The starting design is an antibody Fv set against PurS, a subunit of bacterial phosphoribosylformylglycinamidine synthase. Its light chain (LC) lies across a helix and the neighbouring strand, while both it and the heavy chain (HC) reach the target's loops. Every structure and binding effect described here is predicted by computation, not measured.

Target: MLKAYIDVTLKKSILDPQGTAVKEGLSKLGFEVETVRIGKHIEVTLNDMNRENAEKLIDEMCLKLLINPEIEVYSYRIEEE

Starting design: VH: QVQLQESGPGLVKPSETLSLTCTVSGFSVGDHFWHWVRQAPGKGLEWLGVIYPGGITNYNTPFTSRLTISVDTSKNQFSLKLSSVTAADTAVYYCARLDVKDDTHWGQGTLVTVSS VL: EIVLTQSPDFQSVTPKEKVTITCRASQSVIKNLHWYQQKPDQSPKLLIKHARFLASGIPSRFSGSGSGTDFTLTINSLEAEDAATYYCQQDFEDPYTFGQGTKLEIK

Modelled complex:
Amino acid sequence: MLKAYIDVTLKKSILDPQGTAVKEGLSKLGFEVETVRIGKHIEVTLNDMNRENAEKLIDEMCLKLLINPEIEVYSYRIEEE
Amino acid sequence: QVQLQESGPGLVKPSETLSLTCTVSGFSVGDHFWHWVRQAPGKGLEWLGVIYPGGITNYNTPFTSRLTISVDTSKNQFSLKLSSVTAADTAVYYCARLDVKDDTHWGQGTLVTVSS
Amino acid sequence: EIVLTQSPDFQSVTPKEKVTITCRASQSVIKNLHWYQQKPDQSPKLLIKHARFLASGIPSRFSGSGSGTDFTLTINSLEAEDAATYYCQQDFEDPYTFGQGTKLEIK
Repeated sequence: MLKAYIDVTLKKSILDPQGTAVKEGLSKLGFEVETVRIGKHIEVTLNDMNRENAEKLIDEMCLKLLINPEIEVYSYRIEEE
Repeated sequence: QVQLQESGPGLVKPSETLSLTCTVSGFSVGDHFWHWVRQAPGKGLEWLGVIYPGGITNYNTPFTSRLTISVDTSKNQFSLKLSSVTAADTAVYYCARLDVKDDTHWGQGTLVTVSS
Repeated sequence: EIVLTQSPDFQSVTPKEKVTITCRASQSVIKNLHWYQQKPDQSPKLLIKHARFLASGIPSRFSGSGSGTDFTLTINSLEAEDAATYYCQQDFEDPYTFGQGTKLEIK
């Protein structure tokens, strides 16, 4: 079994209303930060396969469904379980 | 089938405004990101800017003071205006949809020459 | 902005040979790197998307690889119709940028 840990974030130029709301909340609590960006963490468990095929499959899943490629970027790592 | 076609004057005088329109078929212009890219004769491709759904724009830094991209949903078109042109603005101008998920779509390109 | 530097600028190639074109980004674009083919007097045509996936209708002799800052376009068995200029392009962040281009000619 292989497990992919996928992080999905908005591209820098895309407005992040959730990040802005969190930054404002932090400021009210006395934490001054430059920016807050909110992303997604997705975990996918795969059947056994070689790592190269798993990477191709995860890239395909991301580009077809897990992200919107116009506004989001992704990265991942794959581990054996 | 998706098609993009540029239209506008092929000759513009220095200091005037270059104005181009891209007519879109097969997609609703309001639902996608639309780009302008240009290519000076014998040179590489240069990204000019984008208009997002909802009308927000982002322009390449050298053009921020001169460039306007806008959408006309009633005609299913988007447009480019580049003010204060010089000979350096002579290029083939492409309208494009650069969303690679469905491959990219490009107009055929239109040469705009800036000359007295 | 992210600068993309291609190598070589120009290559004259014999049919059936393997051709390799590189693209180096000034900072990581992860896998947001695409390859285009442009023939004289034509619009660019998408070849490879997200570093390694063939665009629709592209022959399997084309392949792409890389991530981060170093990317490669490969043509495994060059055909005469592959004479063109090739560009890498990033859409990781605005402004989108293109490499300076690599012109391939047939010997």

Numbering is sequential along each chain, and residues without an HC or LC label belong to the target. On the helix, LC Lys31 and LC Arg52 form salt bridges with Asp59, while LC His50 and LC Phe53 rest against Leu63. The third LC loop meets Lys11, Lys12, Ser13 and Val73. HC Tyr52 lies by Ser13 and Ile14, and HC Phe33 and HC Asp99 sit against Glu70.

## Design 1: HC F33P, HC Y52R, LC D91S

HC Phe33 covers Glu70 and Ile71, HC Tyr52 hydrogen-bonds to Ser13 and touches Ile14, and LC Asp91 makes a backbone hydrogen bond to Lys11. With all three replaced, predicted affinity is about unchanged, and the start remains the current lead.

HC Arg52 and LC Ser91 keep their predecessors' contacts, while HC Pro33 retains only Glu70. Elsewhere, HC His32 and HC Arg97 engage Glu70, and HC Lys101 meets Pro69, so gains may offset losses.

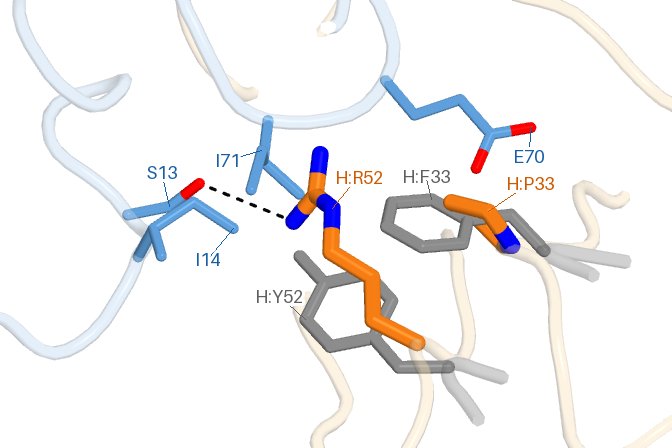
HC Y52R and HC F33P, with old side chains in gray, new ones in orange, and target Ser13, Ile14, Glu70 and Ile71 in blue. Dashes in these pictures mark polar contacts in a single prediction; the discussion ignores those that don't recur across predictions.

## Design 2: HC Y52H

The CDR-H2 tyrosine on Ser13 and Ile14 becomes a smaller histidine. Predicted affinity rises, making this the current lead. The histidine only grazes those residues, but HC Phe33 now reaches Ile14. The smaller ring may leave room for that hydrophobic contact.

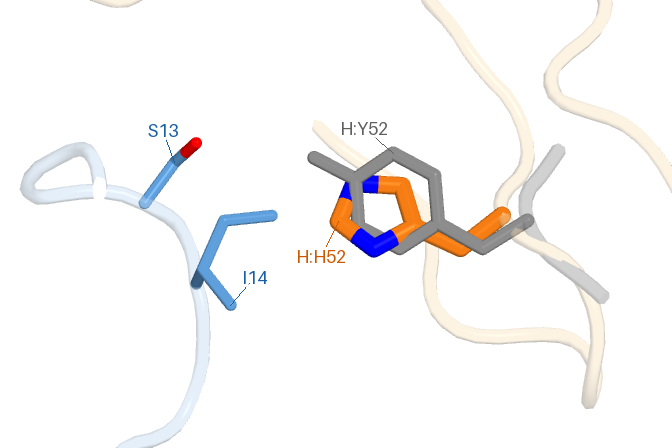
HC Y52H beside target Ser13 and Ile14.

## Design 3: LC A55V

LC Ala55, in CDR-L2, has no lasting contact with the target. The calculation is indifferent to valine, and alanine stays. Valine makes no lasting contact either, which probably explains the result.

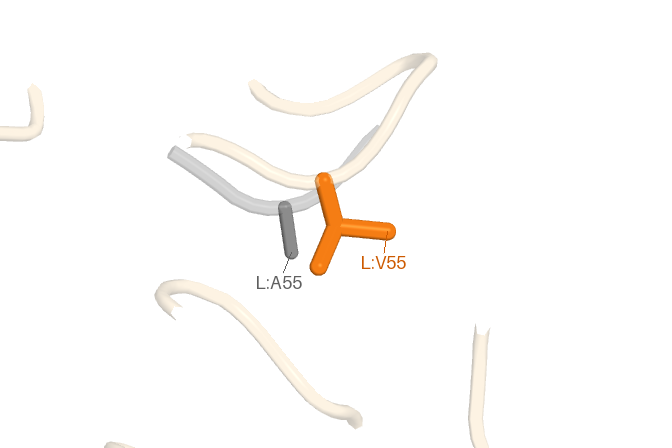
LC A55V, with no target residue near enough to show.

## Design 4: HC H52I, HC D99N, LC R52K

HC His52 grazes Ser13 and Ile14, HC Asp99 lies against the like-charged Glu70, and LC Arg52 touches Lys56 while pairing with Asp59. The combination brings a predicted loss and is dropped.

HC Ile52 loses touch with the target, HC Asn99 still meets Glu70, and LC Lys52 keeps the salt bridge but leaves Lys56. Any relief of charge repulsion seems outweighed, though no single mutation can be blamed.

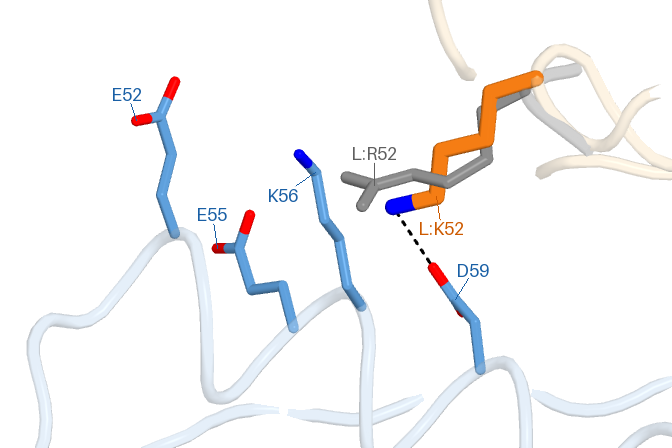
LC R52K beside target Glu55, Lys56 and Asp59.

## Design 5: HC H32K

HC His32, in CDR-H1, makes no sustained target contact. Lysine is favored by the calculation and joins the current lead. It makes no sustained contact itself, but HC Arg97 gains a salt bridge to Glu70 and HC His52 settles against Ser13. The benefit looks indirect, perhaps through loop positioning or added positive charge facing an acidic target.

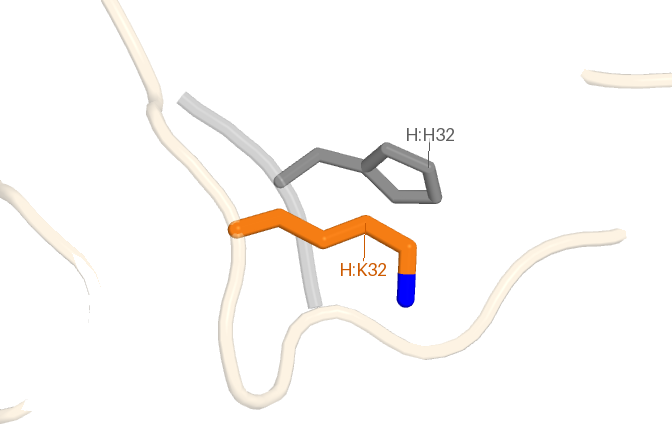
HC H32K, with no target residue within drawing range.

## Design 6: LC R52E

This mutation reverses the charge of the CDR-L2 arginine on Lys56 and Asp59. Predicted affinity falls, so arginine stays.

Glutamate merely brushes Lys56, and the salt bridge is gone. LC His50 gains Pro69, but LC Lys31 loses Tyr76, LC Phe53 loses Asp59, and LC Asp91 loses a salt bridge to Lys11. Repulsion from Asp59 probably unsettles the wider interface.

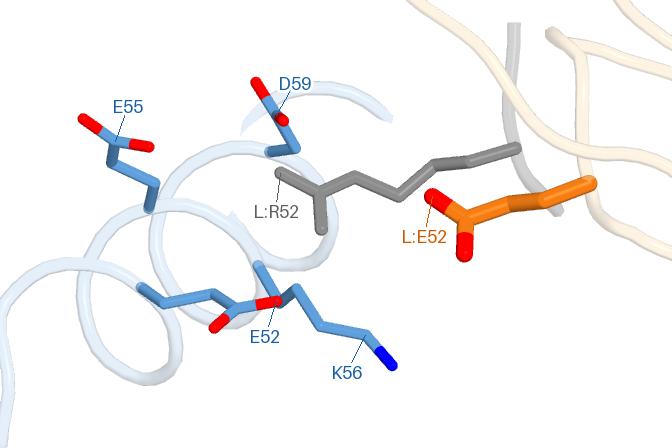
LC R52E beside target Glu52, Glu55, Lys56 and Asp59.

## Design 7: HC K101L

HC Lys101, in CDR-H3, skims Leu63, Lys64 and Pro69. Leucine gives a predicted loss and is not kept. It does rest against Pro69, so the contacts do not explain the loss. An added hydrophobic contact is no guarantee of improvement.

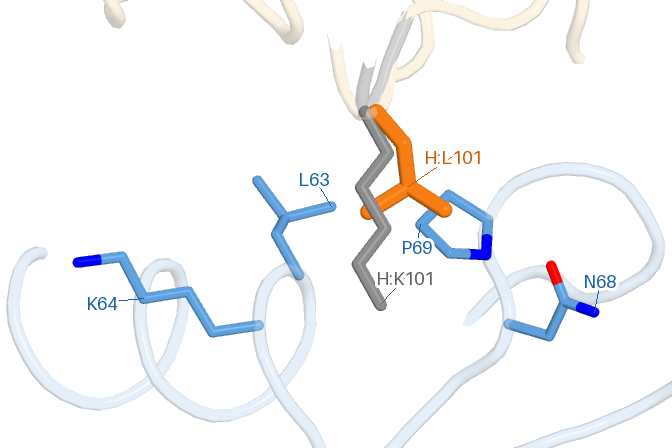
HC K101L beside target Leu63, Lys64, Asn68 and Pro69.

## Design 8: HC K101A, LC I30R, LC F92V

HC Lys101 changes again, together with LC Ile30, which grazes Tyr74 and Ser75, and LC Phe92, which covers Val73. The result is a predicted gain, and all three mutations enter the current lead.

LC Arg30 now lies on Val73 and hydrogen-bonds to the Tyr74 backbone. LC Val92 only brushes Lys11 and Val73, HC Ala101 stands clear, and LC Lys31 loses its packing against Asp59 but keeps the salt bridge. Arginine's long stem and polar tip plausibly suit this strand, though its contribution is not isolated.

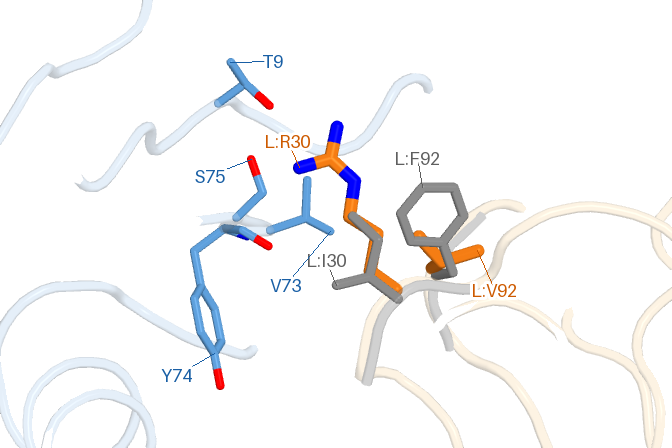
LC I30R and LC F92V beside target Thr9, Val73, Tyr74 and Ser75.

## Design 9: HC H52T, HC R97K, LC R52N

HC His52 touches Ser13, HC Arg97 pairs with Glu70, and LC Arg52 engages Lys56 and Asp59. Predicted affinity falls sharply, and the current lead stands. No reliable binding arrangement emerges, so new contacts cannot be read. Disturbing salt bridges on both chains at once is a possible cause.

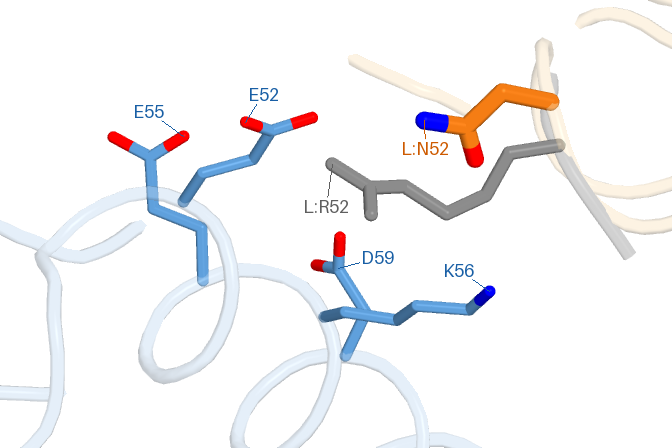
LC R52N with target Glu55, Lys56 and Asp59.

## Design 10: LC F53N, LC D91S, LC V92N

LC Phe53 spans Lys56, Asp59, Glu60 and Leu63. LC Asp91 holds Lys11 by a backbone hydrogen bond and a salt bridge, and LC Val92 grazes Lys11 and Val73. This set is strongly disfavored by the calculation and is discarded.

The antibody cannot be placed with confidence. Small, neutral polar residues presumably replace neither the ring's broad surface nor the aspartate's charge.

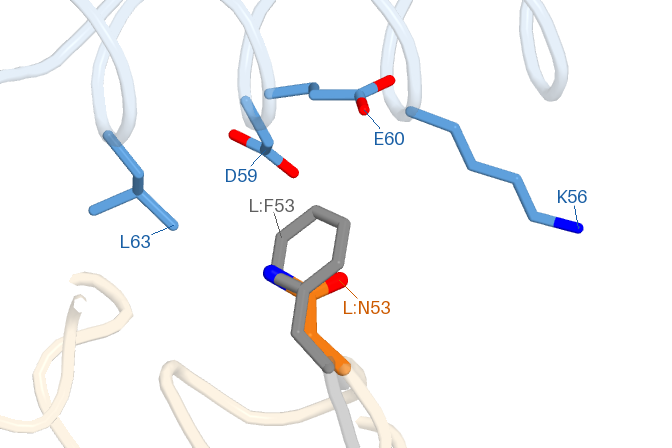
LC F53N with target Lys56, Asp59, Glu60 and Leu63.

## Design 11: HC F33Y, LC R52G, LC F53Y

HC Phe33 sits on Ile14, Glu70 and Ile71, while LC Arg52 and LC Phe53 hold the helix around Asp59. A large predicted loss follows, and nothing is carried forward.

HC Tyr33 keeps the same partners. LC Gly52, however, loses contact, LC Tyr53 retains only Leu63, and LC Lys31 loses its hydrogen bond to Tyr76. This points to the helix side as the likelier source of the loss.

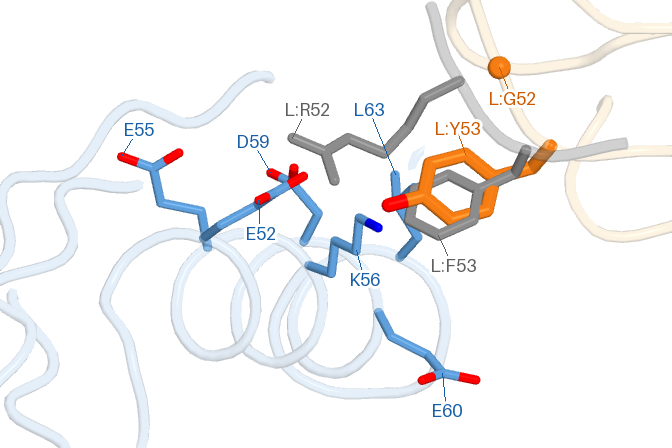
LC F53Y and LC R52G beside target Lys56, Asp59, Glu60 and Leu63.

## Design 12: HC F33N

The CDR-H1 phenylalanine on Ile14, Glu70 and Ile71 now changes alone. Predicted affinity falls steeply, so phenylalanine stays.

Asparagine scarcely reaches Glu70. LC Arg30 and LC Lys31 lose their hydrogen bonds to the strand, despite new LC packing on Val73 and Tyr74. The isoleucines probably need a nonpolar partner. Proline in design 1 is at least nonpolar, and its accompanying mutations may compensate.

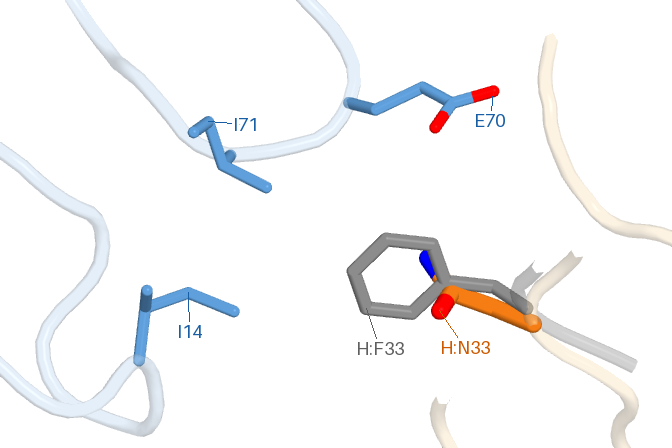
HC F33N beside target Ile14, Glu70 and Ile71.

## Design 13: HC N58D, LC R30D, LC R52K

HC Asn58 grazes Ser13, LC Arg30 holds Val73 and Tyr74, and LC Arg52 meets Lys56 and Asp59. The calculation disfavors the combination, leaving the current lead in place.

HC Asp58 stays marginal, LC Asp30 loses the strand, and LC Lys52 again keeps Asp59 without Lys56. The missing arginine contacts likely outweigh a new backbone hydrogen bond between LC Asp94 and Ser13.

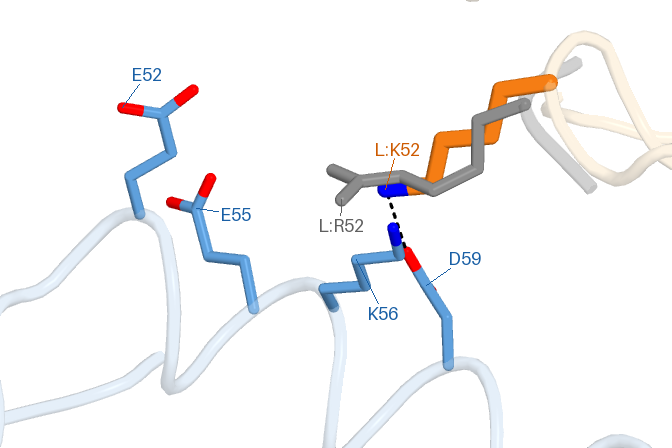
LC R52K near target Glu52, Glu55, Lys56 and Asp59.

## Design 14: HC A101K

HC Ala101, which has no lasting target contact, reverts to lysine. Predicted affinity holds about level, and alanine is retained. Lysine only skims Leu63 and Lys64. This suggests that the gain in design 8 comes mainly from its LC mutations.

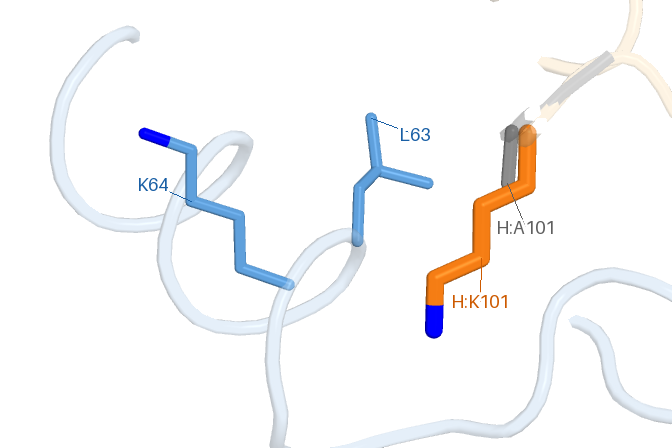
HC A101K beside target Leu63 and Lys64.

## Design 15: HC H52T, HC R97H, LC D91L

These mutations replace partners of Ser13, Glu70 and Lys11, respectively. The predicted loss is large, and none is kept. The modelled complex is too uncertain to assign contacts. Leucine is uncharged and histidine mostly so, which would plausibly cost the salt bridges to Lys11 and Glu70.

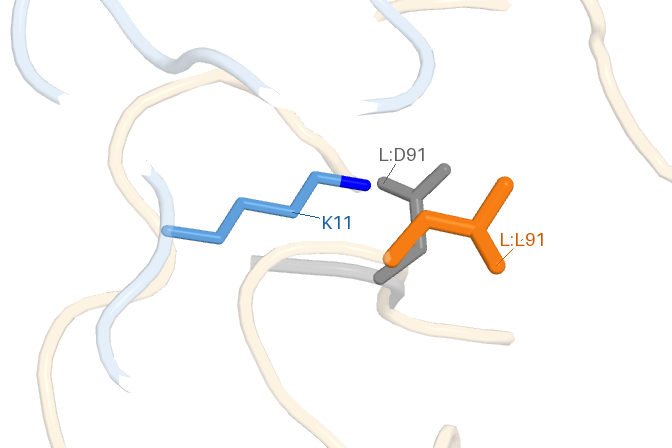
LC D91L with target Lys11.

## Design 16: LC V92A

LC Val92, in CDR-L3, lightly touches Lys11 and Val73. Alanine brings no clear predicted change, so valine stays. The light touches persist, while LC Lys31 gains packing on Tyr74 and LC Arg30 loses its hydrogen bond there. These shifts may cancel, or both may be minor.

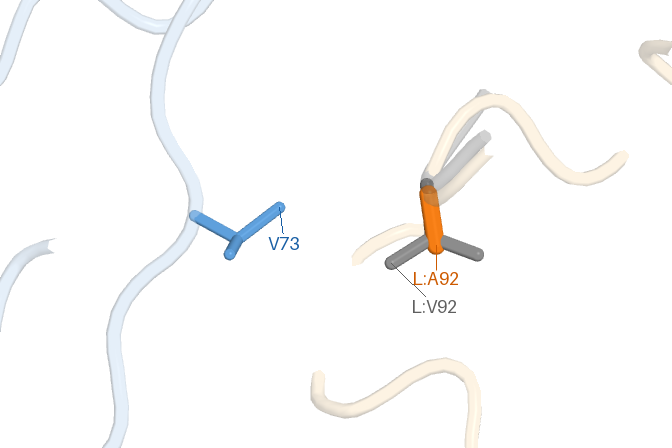
LC V92A beside target Val73.

## What the target wants

Design 8 is the best overall, carrying HC H32K, HC Y52H, HC K101A, LC I30R and LC F92V. Its predicted affinity is far above the start's, and its interface is confidently modelled.

Final design: VH: QVQLQESGPGLVKPSETLSLTCTVSGFSVGDKFWHWVRQAPGKGLEWLGVIHPGGITNYNTPFTSRLTISVDTSKNQFSLKLSSVTAADTAVYYCARLDVADDTHWGQGTLVTVSS VL: EIVLTQSPDFQSVTPKEKVTITCRASQSVRKNLHWYQQKPDQSPKLLIKHARFLASGIPSRFSGSGSGTDFTLTINSLEAEDAATYYCQQDVEDPYTFGQGTKLEIK

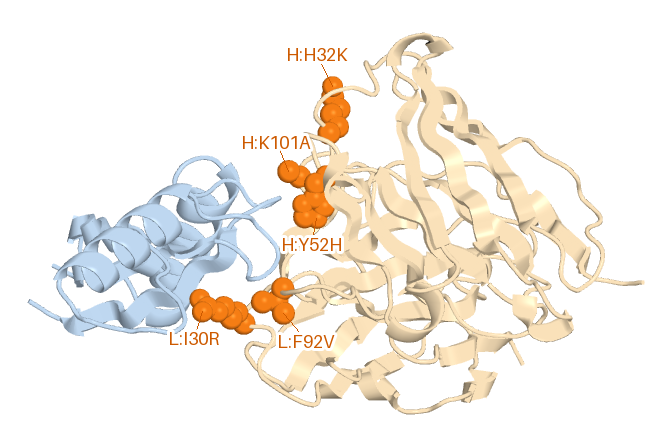
The final complex, with the target in pale blue, the binder in pale orange, and side chains that differ from the start as orange spheres.

The predictions most clearly favor a hydrophobic ring at HC 33, against Ile14 and Ile71, and arginine at LC 52, against Lys56 and Asp59. Single mutations also support histidine at HC 52 and lysine at HC 32, apparently through their neighbours. Evidence from combined mutations is less direct, but favors LC Phe53 on the helix, LC Arg30 on the strand, HC Arg97 opposite Glu70 and LC Asp91 opposite Lys11.

The calculation tolerates alanine or valine at LC 55 and LC 92, and alanine or lysine at HC 101. It disfavors a small polar residue at HC 33, an acid at LC 52, leucine at HC 101, and combinations that disturb several salt bridges at once.